# Minibinder variants against a Chromobacteriaceae polyketide cyclase family protein

An arginine stands out on one of the target's helices, a positive charge at a site made largely of leucine, isoleucine and phenylalanine. The target is a Chromobacteriaceae protein of the polyketide cyclase / dehydrase and lipid transport family, and the binder has 73 residues, with an N-terminal loop ahead of three helices.

Target sequence: MATRSIATQIDIAASPERVWRVLTDWRRYPEWNPFIVGLHGRHEAGARLVATLRPPGGRHLTFRPRLTAFDAGALLAWRGELLVSGLLDGEHRFRLEALDDGGTRLHHGEDFSGILLPLIGGGRLERVRQGFLQMNQALKQRCEALASQAPA

Starting design: SEDYLEIFTEDDFTEEDLEIIRNFIKKYSLEKLQQIFDGLKEYLEKQGLDTEDPEGARIFRMKFIELIKKLLQ

Structure prediction before any mutation:
Amino acid sequence: MATRSIATQIDIAASPERVWRVLTDWRRYPEWNPFIVGLHGRHEAGARLVATLRPPGGRHLTFRPRLTAFDAGALLAWRGELLVSGLLDGEHRFRLEALDDGGTRLHHGEDFSGILLPLIGGGRLERVRQGFLQMNQALKQRCEALASQAPA
Amino acid sequence: SEDYLEIFTEDDFTEEDLEIIRNFIKKYSLEKLQQIFDGLKEYLEKQGLDTEDPEGARIFRMKFIELIKKLLQ
């Protein structure tokens, strides 16, 4: 079974709690998120979500992943399946690591697997990776702007 | 769901191709589909096809669908 992974990270000058609040306020994604332009569903592991993506250079894409983790302040993850589990699957993850200076290191990645994965062009996977990087920067900017609203 | 597949199928697989794959899995199994995939990949790579190359992957995809079609007939 073929597998591929995307792994990115970014350091955010805001607490894990603030990053978590922005990351899980899905109703406000259209205000700031250049990659995930819509996300809807219950904040409950096992819930089916409705996600709308806009990858760089691509069209709006809608799919229905299942939430696999909702660990407050730590881990948000969901899994998307194609036709049948095993054909082409992806687990999207956001993991928050607390830094000594009070900031957060976001680990933002996805593991792809399945029979069809070797037939998916590398350019498509690269476009997805670029979307992750754009989202990371936008999340950083929003979280840091909110943190600066209470000057020391 | 079908929206996720449409993204990949516009560049890699058509809706017709996916229906052929669905029919194969329904008639046989996902495990059998994996066996067909691996066998064809090994055969074509021995013939010189580089499936890591985008053009080689495209050729493989076309042959894979063609083979599945024949097996369903």

Every gain, loss and tie described here, like every structure, is a computed estimate rather than a measurement.

At the start, the binder's N-terminal loop meets that arginine, R124, while its helices lie against the target's L83–L87 and I115–L119 stretches. Each mutant is built on the running best and compared with it.

## Mutant 1: I7->L

With I7->L, the design ranks better than the start and becomes the running best. In the binder's N-terminal loop, either residue rests against target L61 and makes a backbone hydrogen bond to target R124. Leucine moves the side-chain branch one carbon outward, but the unchanged contacts do not explain the gain.

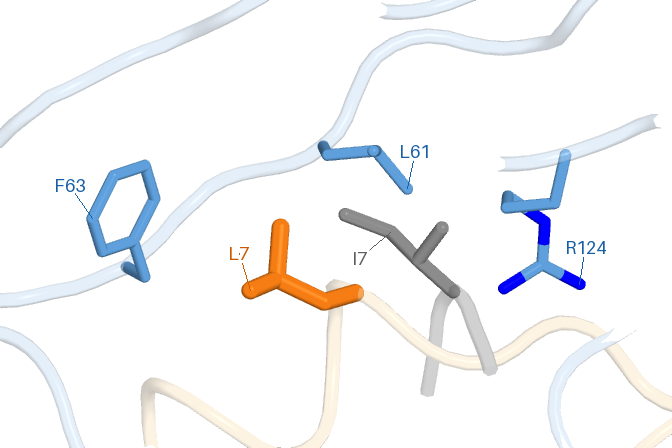
I7->L near target L61, F63 and R124, with the old side chain in gray, the new one in orange and target residues in blue. The close-ups each come from a single predicted structure, whose polar contacts are dashed; some don't hold up in repeat predictions, and the text doesn't count them.

## Mutant 2: L33->P

The calculation strongly disfavors L33->P, so leucine stays. It sits in binder helix 2 against target I115, and the mutant cannot be placed reliably on the target. Proline lacks the amide hydrogen a helix needs, so it probably distorts this part of the binder.

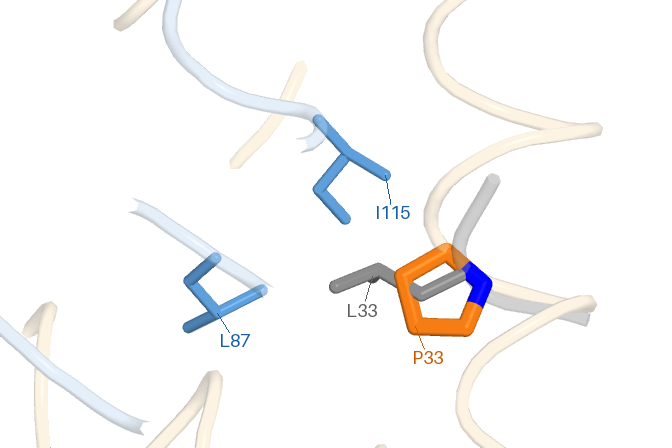
L33->P beside target L87 and I115.

## Mutant 3: Q34->V

Q34->V ranks far worse and is dropped. The glutamine, also in helix 2, leans on target I115, while the valine mutant has no dependable bound model. A short, beta-branched residue may both reach less far and suit the helix less well.

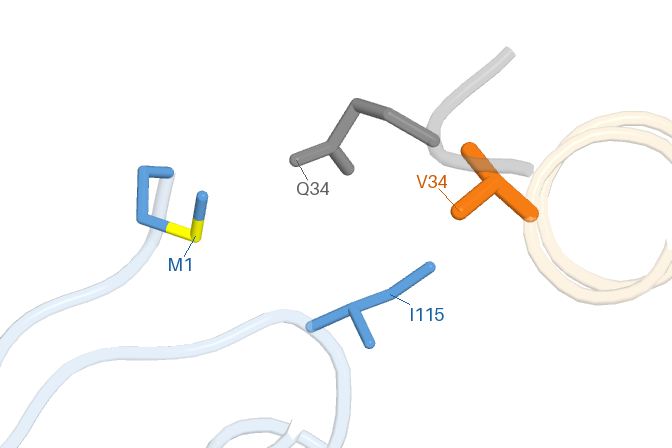
Q34->V with target M1 and I115.

## Mutant 4: Y4->T and I21->G

Together, Y4->T and I21->G rank far worse, and neither is kept. Binder Y4 touches target F63 from the N-terminal loop, and binder I21 meets target L87 from helix 1. The mutant's placement is uncertain. Both changes remove hydrophobic surface, and glycine may loosen the helix, but their effects cannot be separated.

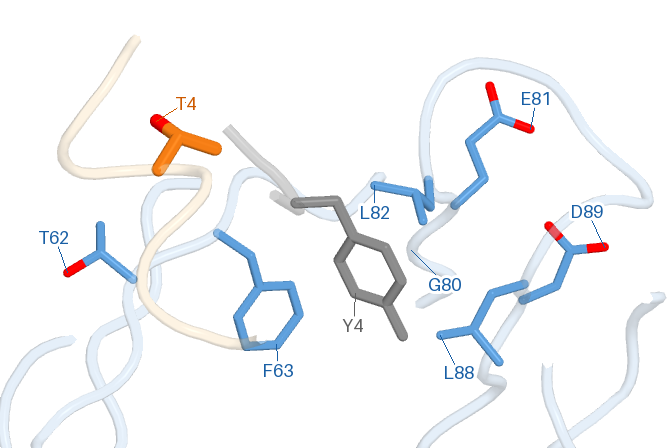
Y4->T, overlaid on the earlier design's pose, near target F63, L82 and L88.

## Mutant 5: F13->M

The F13->M mutant ranks worse, so phenylalanine remains. Its ring lies against target L116 and L119 from the loop before binder helix 1, and no trustworthy complex emerges with methionine. A flexible chain may cover these leucines less well than a rigid ring.

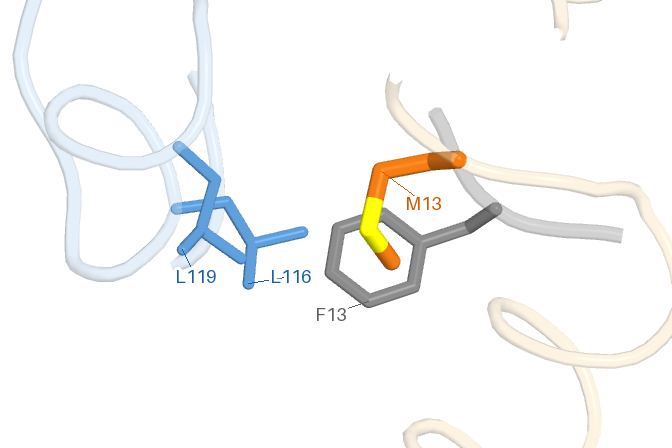
F13->M next to target L116 and L119.

## Mutant 6: R22->M and L30->F

Combining R22->M with L30->F is disfavored by the calculation, and the running best stands. R22 in binder helix 1 contacts target L83, and L30 in helix 2 contacts target G86 and I115. The mutant's contacts cannot be assigned with confidence. The ring could crowd the target, or the lost charge could matter, but neither change is tested alone.

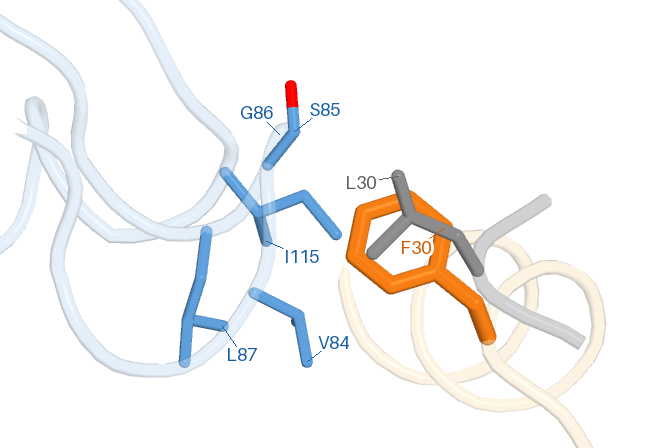
L30->F among target V84, S85, G86, L87 and I115.

## Mutant 7: D12->A

D12->A ranks about the same and is not carried forward. The binder's loop aspartate forms a salt bridge with target R124, whereas alanine has no lasting partner. Elsewhere, binder I25 gains contact with target L87. The bridge seems dispensable here, perhaps because water competes for the charges or because the added packing compensates.

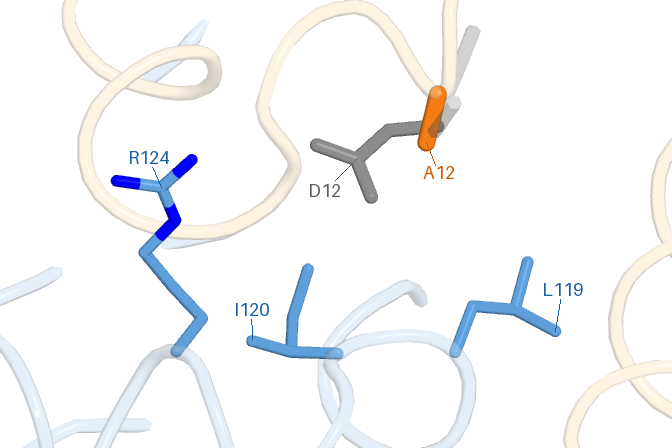
D12->A near target L119, I120 and R124.

## Mutant 8: F37->Y

With F37->Y the design ranks worse, and the change is set aside. From binder helix 2, phenylalanine touches target I115, P118 and L119, but the tyrosine mutant has no reliable placement. Its hydroxyl may be hard to accommodate among these nonpolar side chains.

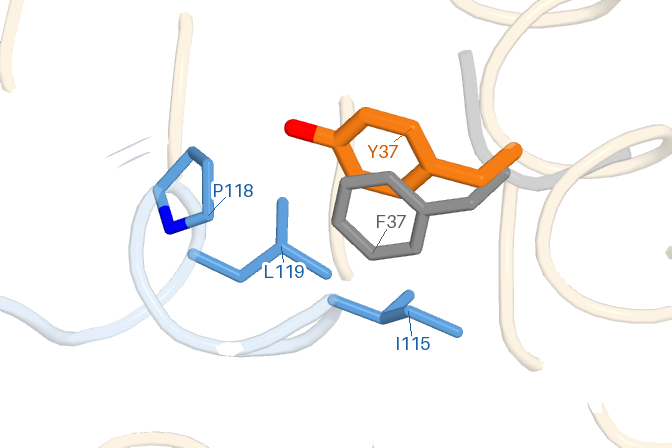
F37->Y facing target I115, P118 and L119.

## Mutant 9: D11->E and F37->V

The calculation favors D11->E with F37->V, and both enter the running best. In the binder loop, D11 has no stable target contact, while the longer glutamate lies along target R124 and forms salt bridges with it and with target R127. In helix 2, valine keeps target I115 but gives up P118 and L119.

Binder K41 now meets target P118, binder I25 meets target L87, and binder E52 pairs with target R4, while binder F13 loses target L116. Longer reach to the arginines and a less bulky helix face are both plausible contributors, and neither can take the credit alone.

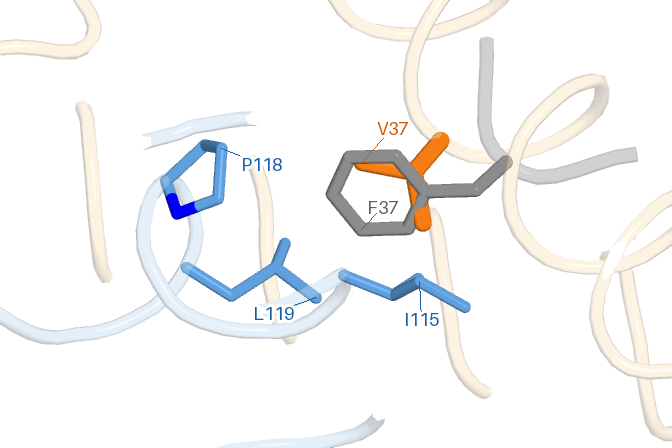
F37->V beside target I115, P118 and L119.

## Mutant 10: L5->D and V37->F

L5->D paired with V37->F ranks worse, so L5 and V37 stay. The binder's loop leucine touches target L82 and L83, whereas aspartate finds no steady partner. Phenylalanine in helix 2 regains target P118 and L119.

Binder F13 also recovers target L116 and binder L18 reaches target L82, but binder L33, K41 and E52 lose target I115, P118 and R4, respectively. The cost could come from the missing leucine, from the ring displacing other contacts, or from both.

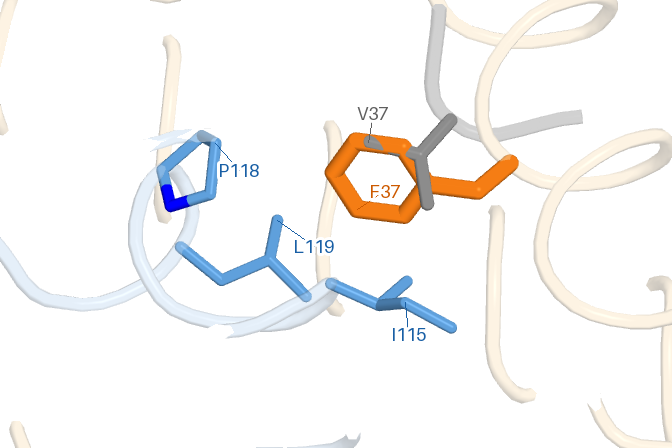
V37->F with target I115, P118 and L119.

## Mutant 11: R61->V

R61->V is disfavored by the calculation and is not kept. From binder helix 3, arginine lies against target L119 and donates a hydrogen bond to its backbone. Valine only grazes target L116 and L119, and the binder sits differently. The arginine's reach and hydrogen bond probably help set the binder's orientation.

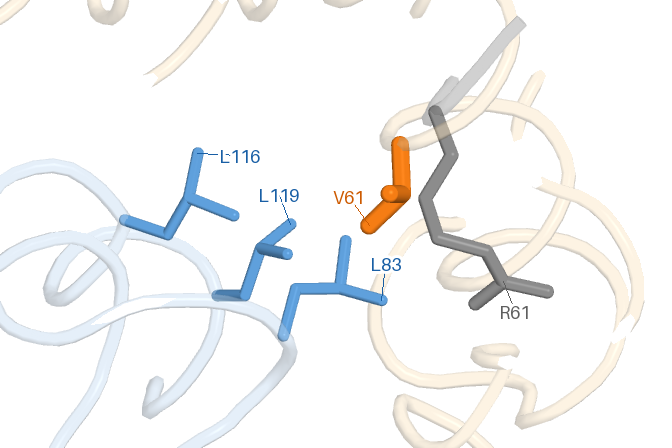
R61->V near target L83, L116 and L119, with the old binder overlaid on the new pose.

## Mutant 12: L7->I

L7->I ranks far better and becomes the running best. Leucine in the binder loop touches target L61, whereas isoleucine nestles among target F112, I120, R124, L125 and V128 and makes a backbone hydrogen bond to R124.

Binder E6 gains a hydrogen bond to target H92 and contact with target V128, though it comes near the like charge of target E110. Binder Y4 loses target F63, binder L5 loses target L82, and binder E11 loses its bridge to target R127.

Burial in this hydrophobic cluster probably outweighs those losses. Yet the same isoleucine touches target L61 in the starting design and ranks below leucine there. Its advantage therefore appears to depend on the background, which now includes E11 and V37.

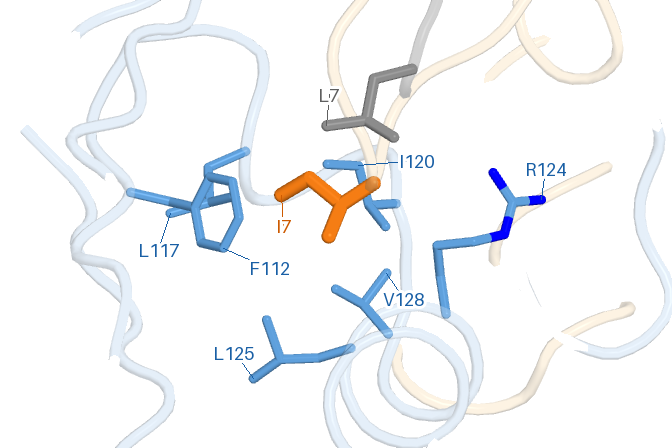
L7->I among target F112, I120, R124, L125 and V128, with the old binder overlaid on the new pose.

## Mutant 13: L33->F and Q34->F

The double change L33->F and Q34->F ranks far worse and is discarded. Both original residues in binder helix 2 touch target I115, and the mutant yields no convincing bound arrangement. Adjacent rings may be too bulky for this face, although either alone could be responsible.

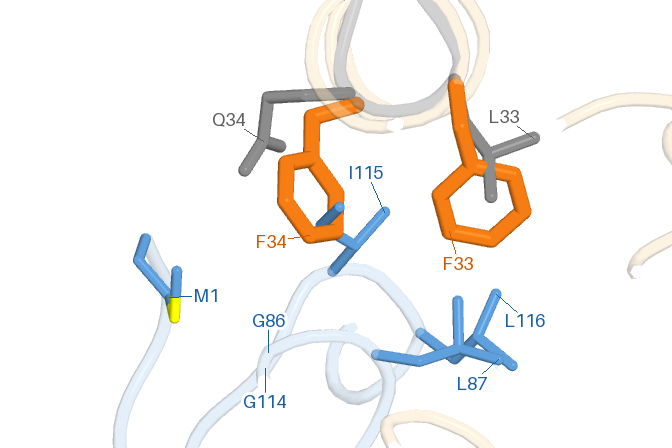
L33->F and Q34->F, overlaid on the earlier design's pose, near target L87, I115 and L116.

## Mutant 14: I7->E and E52->N

The calculation strongly disfavors I7->E with E52->N, leaving the running best in place. Glutamate at binder position 7 leaves the hydrophobic cluster and only brushes target L61. In the loop between binder helices 2 and 3, asparagine loses both the salt bridge to target R4 and the backbone hydrogen bond to target G122.

The binder shifts, and its E6 leaves target H92, E110 and V128, while its E11 and D12 pick up target R127 and I120, respectively. A charge should suit the cluster poorly, but the change at position 52 may share the blame.

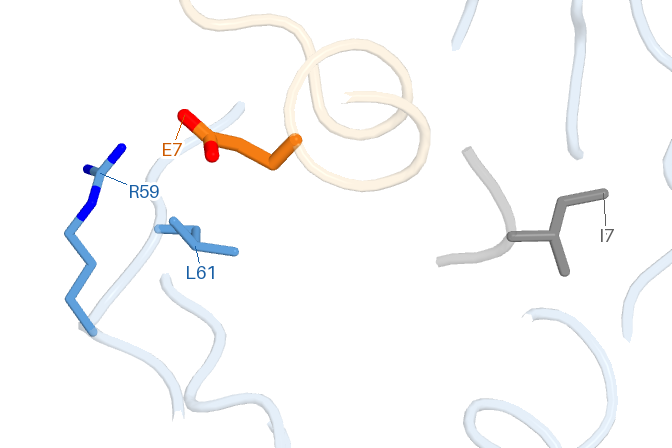
I7->E near target R59 and L61, with the old binder overlaid on the new pose.

## Mutant 15: D12->L

D12->L ranks worse, so aspartate stays. This binder loop position trades its salt bridge with target R124 for contact with target I120. Binder D3 gains a hydrogen bond to the backbone of target L83, and binder Y4 meets target F63 and G80. Meanwhile, binder L5 leaves target G80, and binder E6 leaves target H92 and E110.

Since alanine is tolerated here in an earlier background, the rearranged loop may matter more than the lost bridge.

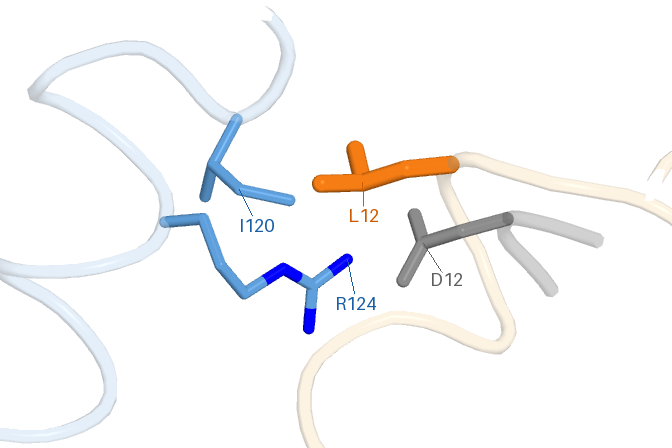
D12->L beside target I120 and R124.

## Mutant 16: E2->R

The E2->R mutant is disfavored by the calculation and is not adopted. Near the binder's N-terminus, glutamate only skims target L83, while arginine makes a backbone-to-backbone hydrogen bond with target T62. Binder Y4 gains target L53 and F63 and a hydrogen bond to target E110, but binder E6 moves away from target H92, E110 and V128. The new contacts apparently do not repay the disturbance to the loop.

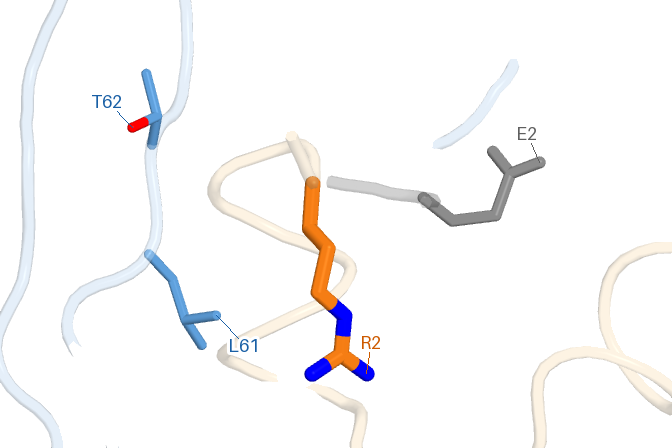
E2->R near target L61 and T62, with the old binder overlaid on the new pose.

## Mutant 17: L5->D

On its own, L5->D ranks worse, and leucine is retained. In the running best, this binder loop residue lies against target G80, L88 and D89, whereas aspartate forms a salt bridge with target R48.

Binder F8, E11 and D12 gain target F112, R127 and I120, respectively, but binder I7 loses target F112 and binder E6 loses target H92 and V128. Leucine probably helps seat the loop, which is also consistent with mutant 10.

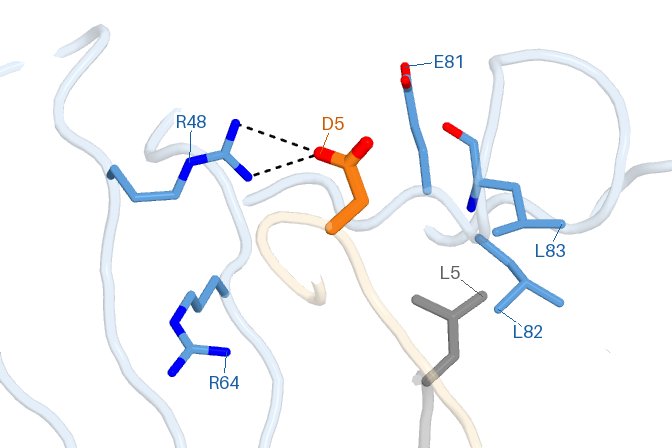
L5->D near target R48, R64, L82 and L83, with the old binder overlaid on the new pose.

## The overall best

Mutant 12 is the overall best, ranking far better than the start with a confidently predicted interface. It carries D11->E and F37->V, while position 7 has returned to isoleucine.

Final design: SEDYLEIFTEEDFTEEDLEIIRNFIKKYSLEKLQQIVDGLKEYLEKQGLDTEDPEGARIFRMKFIELIKKLLQ

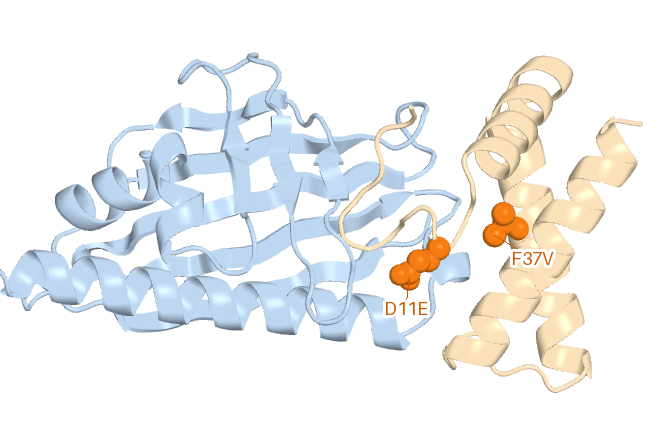
The final complex, with the target in pale blue, the binder in pale orange and the side chains changed by D11->E and F37->V as orange spheres.

## What this target wants from a binder

The predictions favor an N-terminal loop anchored by hydrophobic side chains, with binder I7 in the cluster around target F112, I120 and L125, and binder L5 against target L88. Isoleucine wins at position 7 when E11 and V37 are present. Those two are favored as a pair, although E11 has no steady contact in the final model. Binder D12 pairs with target R124, but alanine ranks about the same in the background where it is tried.

Around target I115, the favored helix face is binder L30, L33, Q34 and V37, all nonaromatic. Target L119 is best served, among the residues tried, by the ring of binder F13 and the long hydrogen-bond donor R61. Aliphatic binder I21 and I25 cover target L87, and acidic binder E52 pairs with target R4, though none of these three is tested alone.

The predictions disfavor proline or added aromatic bulk on helix 2, valine at binder positions 34 and 61, and acidic residues in place of the loop's hydrophobic anchors. Mutants that gain a salt bridge or hydrogen bond while unsettling the seated loop also rank worse, so each new contact needs weighing against those it displaces.